# Stepwise mutation of a minibinder against ZapA

Target, cell division protein ZapA: MGQVTVRVNGYNHTIGCRDGEEQHVLHLVSQIEDKVRLIRAMGGQFSEARMLLHVALLLADELGDLRAEMERMRSGAPASAAAPAAPAAPAQSPDPQLAERLARIAERIENIAQTLDRP

Starting 90-residue minibinder: SKKEEIRKIVNYAVLLAAFIASQSLPPEEFFKLVKRLARRFEEVRIVLIIMYVRYIKRYERGEKKPKESVEEQERILEKAVEIAEKMVKQ

Backbone model:
Amino acid sequence: MGQVTVRVNGYNHTIGCRDGEEQHVLHLVSQIEDKVRLIRAMGGQFSEARMLLHVALLLADELGDLRAEMERMRSGAPASAAAPAAPAAPAQSPDPQLAERLARIAERIENIAQTLDRP
Amino acid sequence: SKKEEIRKIVNYAVLLAAFIASQSLPPEEFFKLVKRLARRFEEVRIVLIIMYVRYIKRYERGEKKPKESVEEQERILEKAVEIAEKMVKQ
């Protein structure tokens, strides 16, 4: 009877496993920790429970995406599903000033939110 | 309430700005905008993160680029922001 101690979101956990399954558990944890790192890169403060909820939602979204892909392959439908269009990668930046314009719009939205938050 | 209505417009504008960015910006610029917005706008943070993850996956797979113009969407975004700016000052 084996077990592994892993670190997720800065907390240690001891997880029981079958002998020989230690590397598989470590692999699963590394995938979870990749999601934690992504969420932390976005900034802000997260309780442990809220962090794990976000990880679960990301995993659930990936599962849904994979199921949709499998459904398209089984039915022979075209690859372009219009409704859940996660954007395709842009080929290039056709408008060199778009990033700057969107940054100015973000600033305006932030200013509106700041005004709403004042007592 | 008026405050609640303004927050709905703000959330809409945040998501539309991120969507426009996802259509036309390279990954580095898209990440920068998404990170900025996700840090500030807690209510839509998970949607922004999902949008970023889906964008990166499709980018890594080399899926064909969208041919869509974002001008109409950008015009709608500007109008939404203007409406919210006016409402917050009333």

The site spans two mostly helical regions of the target. One runs from Leu38 to Glu69 and combines hydrophobic and acidic side chains. The other, from Leu98 to Asp117, presents leucines and isoleucines flanked by charges. Structures and binding outcomes are all predictions, with no experiment behind them.

Each step mutates the binder and is compared with the working design, the best sequence up to that point.

## Step 1: Arg45Lys/Val53Ile

In binder helix 3, Arg45 rests against target Phe46, while Val53 grazes target Leu38, Leu58 and Glu62. In the Arg45Lys/Val53Ile variant, the predicted hold on the target is unchanged. Lys45 keeps the Phe46 contact, and Ile53 sits more snugly against both leucines. These conservative swaps apparently offer much the same chemistry, and neither is kept.

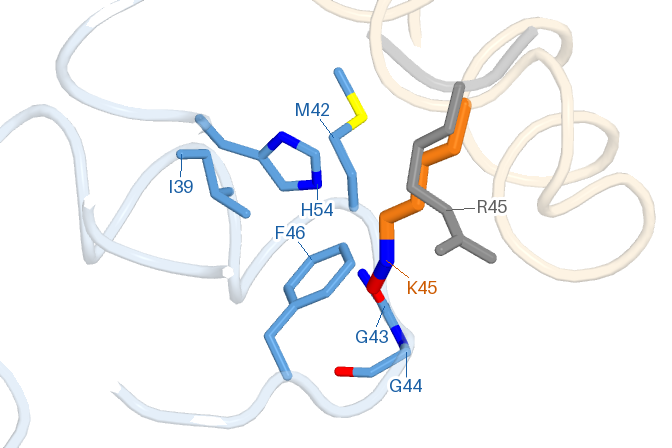
Arg45Lys near target Met42 and Phe46, with the old side chain gray, the new one orange and target residues blue. Throughout, dashed lines are the polar contacts of just the one model drawn; the description keeps to bonds found in a majority of the models.

## Step 2: Ala38Ser

Binder Ala38, in helix 2, lies at the edge of target Met42. With Ala38Ser, the complex is expected to form about as readily. The serine hydrogen-bonds to the Met42 backbone, which may only repay the cost of taking its hydroxyl out of water. Alanine stays.

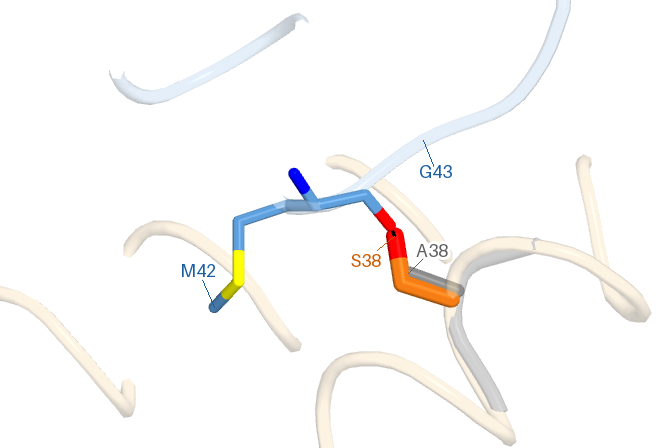
Ala38Ser beside target Met42 and Gly43.

## Step 3: Phe31Tyr

Phe31, also in binder helix 2, leans on target Met42. Phe31Tyr helps predicted binding. The tyrosine ring keeps that contact, and binder Arg39 gains a hydrogen bond to the backbone of target Ala41. The added hydroxyl has no evident partner, so the benefit may be indirect. Tyr31 enters the working design.

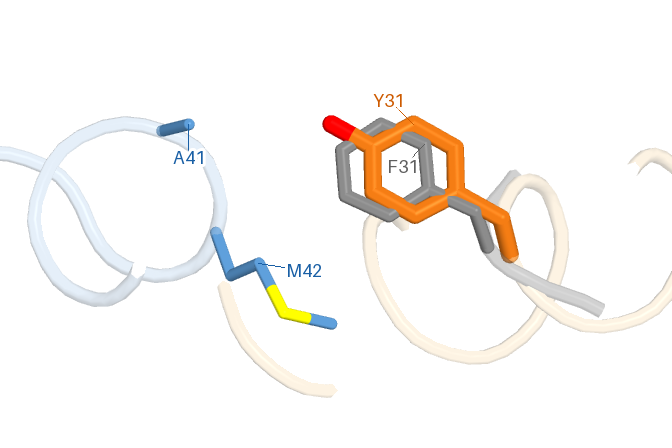
Phe31Tyr beside target Ala41 and Met42.

## Step 4: Val10Lys/Lys35Gln

Val10 in binder helix 1 meets target Ile112, and Lys35 in helix 2 brushes target Ala41 and Met42. Together the mutations leave predicted affinity unchanged. Lys10 lies against target Ile109 and Ala113, while Gln35 contacts Met42 and hydrogen-bonds to the Ala41 backbone. Binder Arg7, however, loses target Leu116 and Asp117. Gains and losses may cancel, and the pair is dropped.

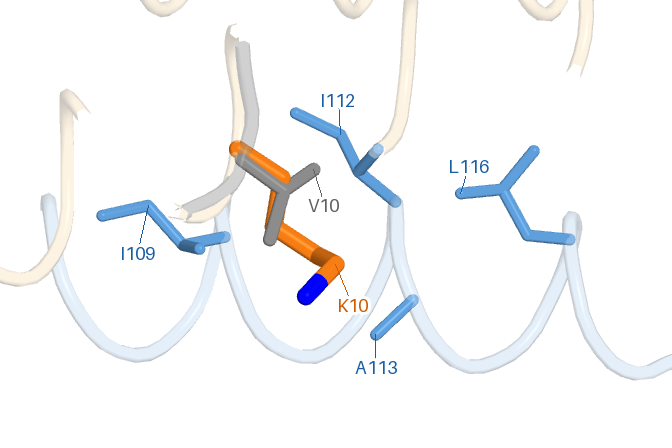
Val10Lys among target Ile109, Ile112, Ala113 and Leu116.

## Step 5: Lys57Arg

Lys57 in binder helix 3 forms a salt bridge with target Glu62. Lys57Arg makes modelled binding stronger. The arginine bridges to target Asp61 and Asp65 while lying along Glu62, and binder Ala38, Arg39 and Arg45 gain contacts with target Met42. Its broad guanidinium group probably spans this acidic cluster better than lysine's compact amine. Arg57 is carried forward.

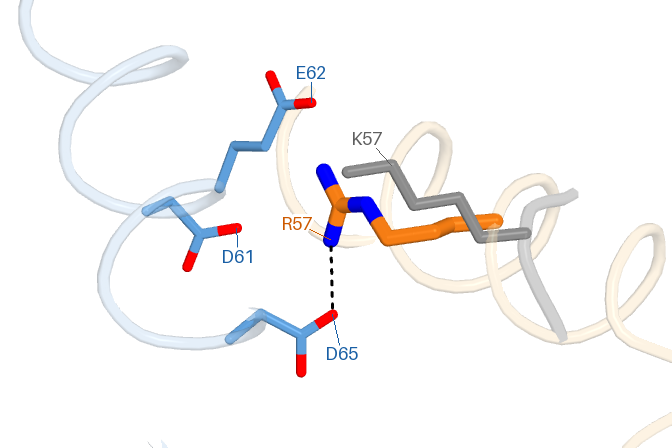
Lys57Arg with target Asp61, Glu62 and Asp65.

## Step 6: Lys35Phe

In the current model, binder Lys35 rests on target Met42. The Lys35Phe variant is predicted to perform worse than the working design. Phe35 touches target Ala41 and Met42, but binder Tyr31 loses Met42, and contacts with target Ala106 and Ile109 also disappear. A rigid ring may crowd a spot that accommodates flexible lysine or glutamine. Lysine stays.

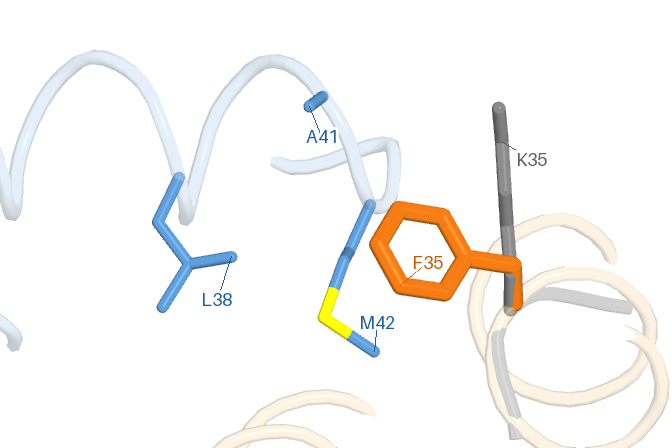
Lys35Phe near target Leu38, Ala41 and Met42.

## Step 7: Arg57Gln

Binder Arg57 pairs with target Asp61 and Asp65 and lies against Glu62. In the Arg57Gln variant, the computed hold on the target is far weaker. Glutamine only skims Glu62 and Asp65, forming no salt bridge. With arginine ahead of lysine and this neutral residue well behind, positive charge appears central here. Arg57 is retained.

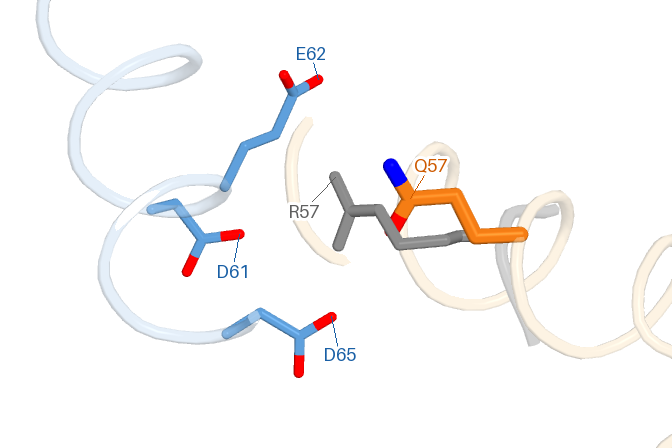
Arg57Gln facing target Asp61, Glu62 and Asp65.

## Step 8: Tyr59Thr

Tyr59 in binder helix 3 has no lasting contact with the target. After Tyr59Thr, the complex is predicted to form just as readily. Threonine finds no partner either, suggesting that this position contributes little to the interface. The mutation is set aside.

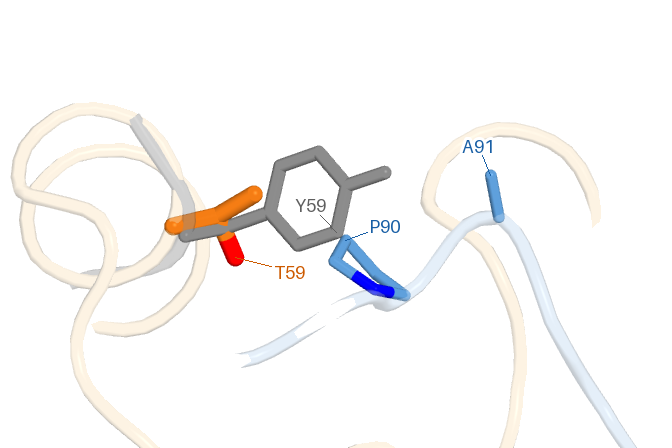
Tyr59Thr with target Pro90 and Ala91.

## Step 9: Ile20Ala

Ile20 in binder helix 1 nestles against target Leu98 and Leu102. Ile20Ala neither helps nor hurts predicted binding. Alanine scarcely reaches the leucines, and some contacts with target Ile109 and Asp61 lapse. New hydrogen bonds from binder Ser24 to target Ser93, and a contact between binder Pro26 and target Ala91, may compensate. Ile20 stays.

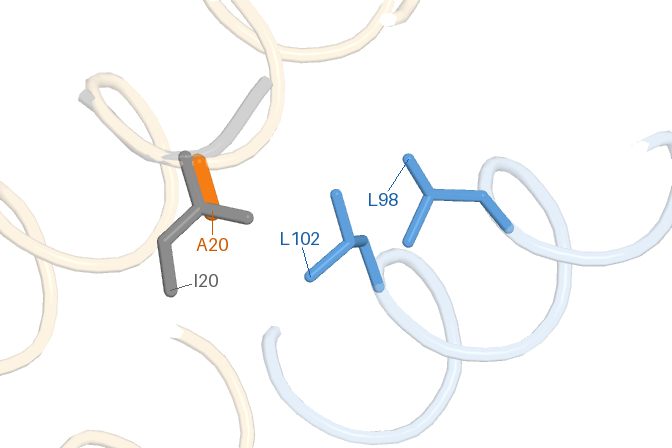
Ile20Ala opposite target Leu98 and Leu102.

## Step 10: Ser24Tyr/Val34Ile

Ser24 in binder helix 1 lightly touches target Gln92, Ser93 and Leu98, while Val34 in helix 2 contacts target Met42. The pair keeps expected affinity where it is. Tyr24 settles on Leu98 and Ile34 remains on Met42. Other binder residues already cover both, so extra bulk may add little. Neither mutation is kept.

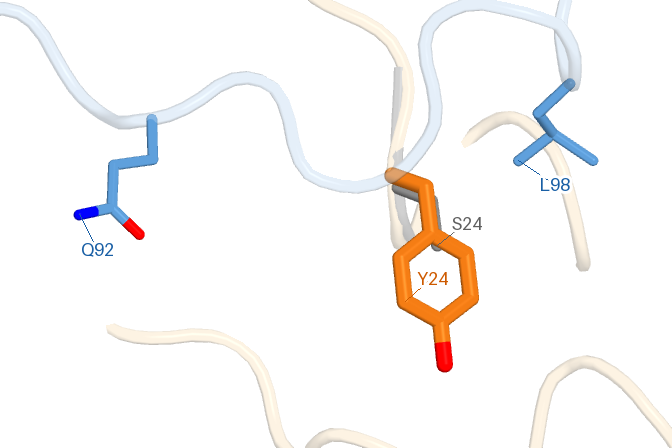
Ser24Tyr near target Gln92 and Leu98.

## Step 11: Arg54Tyr/Glu78Lys

Arg54 in binder helix 3 makes a salt bridge with target Asp61, as Glu78 in helix 4 does with target Arg108. Arg54Tyr/Glu78Lys makes predicted binding much weaker. Tyr54 has no stable partner, and Lys78 touches target Ile105 but brings its positive charge close to target Arg101. Lost charge pairing and new repulsion are likely causes, though each mutation's share is unknown. Both are discarded.

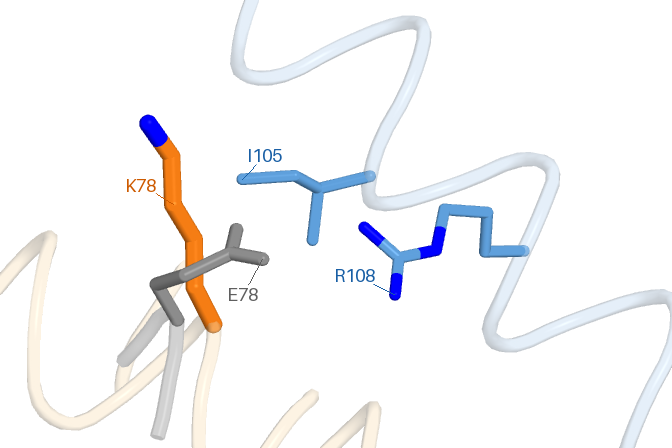
Glu78Lys beside target Ile105 and Arg108.

## Step 12: Arg58Gln

Arg58 in binder helix 3 forms a salt bridge with target Asp65. The Arg58Gln variant performs on par with the working design in the predictions. Glutamine makes no persistent contact. The bridge may be dispensable because neighboring binder Arg57 also engages Asp65. Arg58 stays.

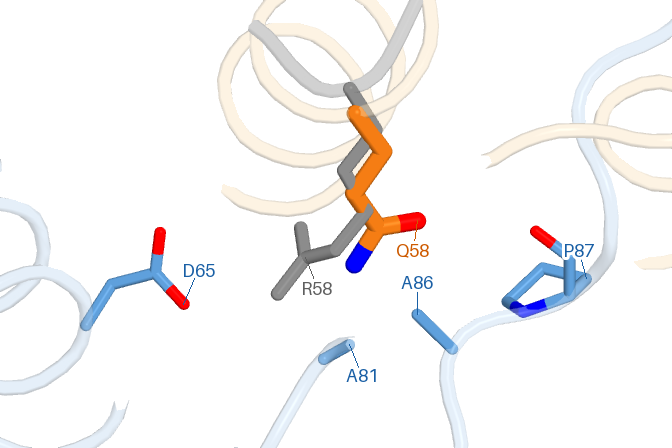
Arg58Gln with target Asp65, Ala81, Ala86 and Pro87.

## Step 13: Lys3Arg

Lys3 in binder helix 1 lies against target Leu116 and hydrogen-bonds to its backbone. In the Lys3Arg variant, the modelled grip is unchanged. Arginine reproduces both interactions, although binder Arg7 loses target Leu116 and Asp117. Either long, basic side chain seems adequate, and lysine remains.

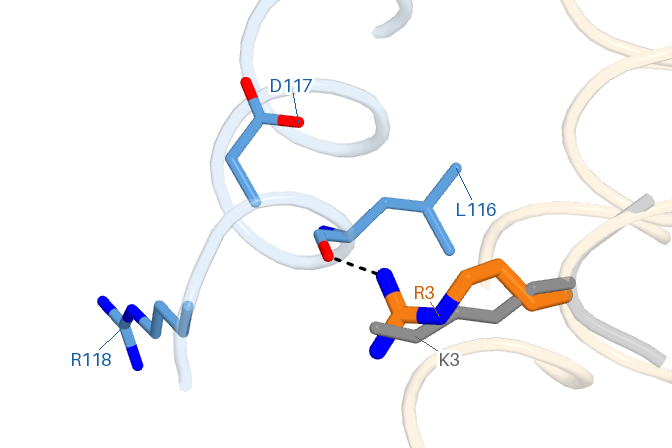
Lys3Arg near target Leu116, Asp117 and Arg118.

## Step 14: Leu25Gly

Leu25, in the loop after binder helix 1, covers target Leu98 and Ala99. With Leu25Gly, the complex is expected to form less readily. Glycine holds neither residue, and binder Val14 loses target Ile109. Removing the side chain probably exposes a hydrophobic patch and loosens the loop. Leu25 is retained.

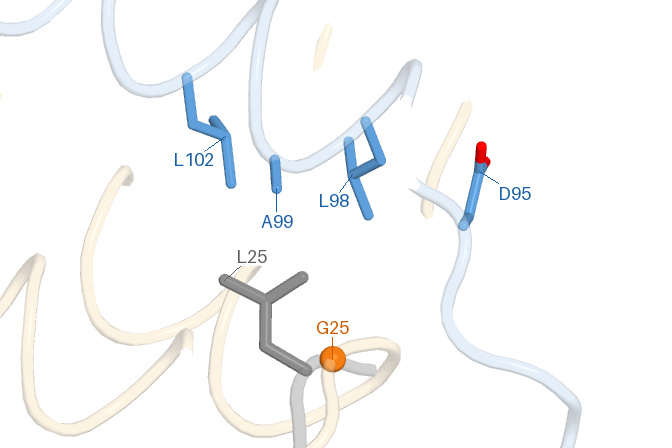
Leu25Gly with target Asp95, Leu98, Ala99 and Leu102.

## Step 15: Tyr59Val/Val81Tyr

Binder Tyr59 has no regular partner, while Val81 in helix 4 fits against target Arg108 and Ile109. The combination badly hurts predicted binding. Val59 remains unengaged. Tyr81 hydrogen-bonds to Arg108 and contacts target Ile112 in place of Ile109, while binder Val10 loses Ile112 and Arg7 loses target Leu116 and Asp117. Since position 59 tolerates threonine, crowding by Tyr81 is the likelier cause, although it is not tested alone. Both are dropped.

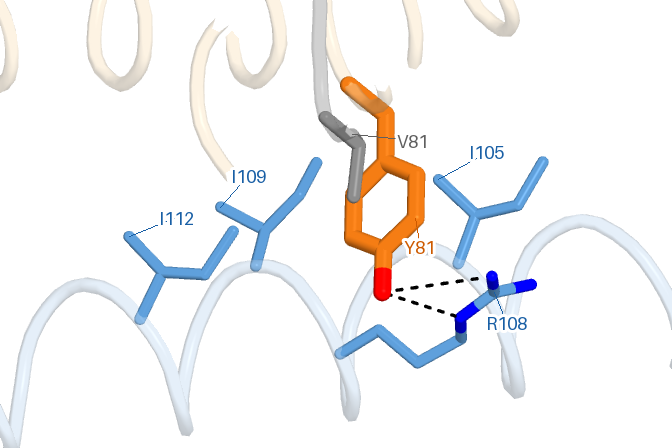
Val81Tyr among target Ile105, Arg108, Ile109 and Ile112.

## Step 16: Ile46Phe/Lys64Pro

Ile46 in binder helix 3 contacts target His54 and Leu57, and Lys64, in the following loop, grazes target Ser80. Ile46Phe/Lys64Pro raises predicted affinity. Phe46 keeps those partners and reaches target Leu58, as does binder Ile50, while Pro64 stays marginal. The ring may fill this largely hydrophobic surface better, and proline may stiffen the loop, but their effects cannot be separated. Both join the working design.

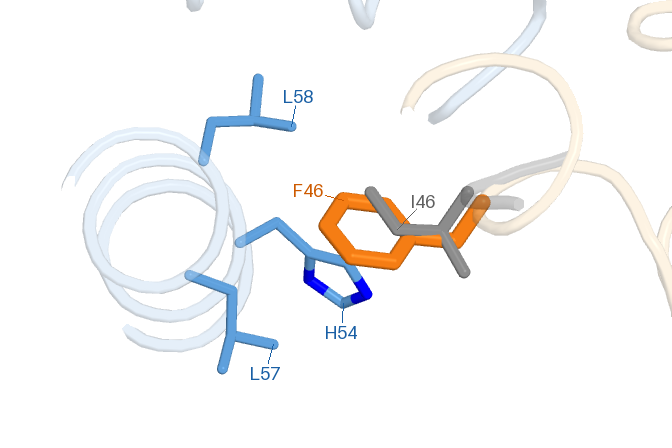
Ile46Phe against target His54, Leu57 and Leu58.

## Step 17: Glu82Arg

Glu82 in binder helix 4 makes only glancing contact with target Arg108. Glu82Arg makes computed binding no different. The new positive charge sits near Arg108, but may be exposed enough for water to screen the repulsion. Glu82 stays.

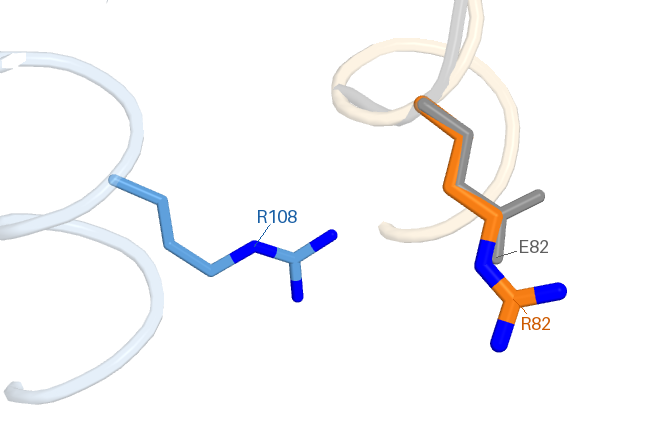
Glu82Arg beside target Arg108.

## The final design

The best design carries Phe31Tyr/Ile46Phe/Lys57Arg/Lys64Pro. Its interface is modelled with confidence, and it is predicted to bind far better than the starting binder.

Final sequence: SKKEEIRKIVNYAVLLAAFIASQSLPPEEFYKLVKRLARRFEEVRFVLIIMYVRYIRRYERGEPKPKESVEEQERILEKAVEIAEKMVKQ

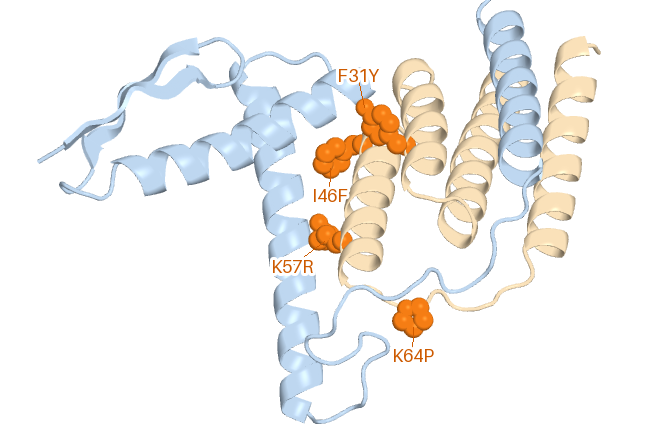
The final complex, with the target pale blue, the binder pale orange and side chains that differ from the start as orange spheres.

## What ZapA wants from a binder

The predictions favor positive charge facing target Asp61, Glu62 and Asp65, above all arginine at binder position 57. They also favor keeping binder Arg54 and Glu78, paired with target Asp61 and Arg108, although these are only tested together.

Hydrophobic contacts carry much of the remaining modelled interface. Around target Met42, tyrosine is preferred to phenylalanine at binder position 31, and a flexible side chain suits position 35. Binder Phe46, introduced alongside Pro64, covers target His54, Leu57 and Leu58. Binder Leu25 shields target Leu98 and Ala99, and compact Val81 fits against target Arg108 and Ile109.

The predictions argue against neutralizing binder position 57, stripping the side chain from 25, or placing a bulky ring at 35 or, less certainly, 81. Individual swaps at 3, 20, 38, 58, 59 and 82 change little. An added contact or hydrogen bond does not by itself signal better predicted binding, especially when neighboring contacts are lost.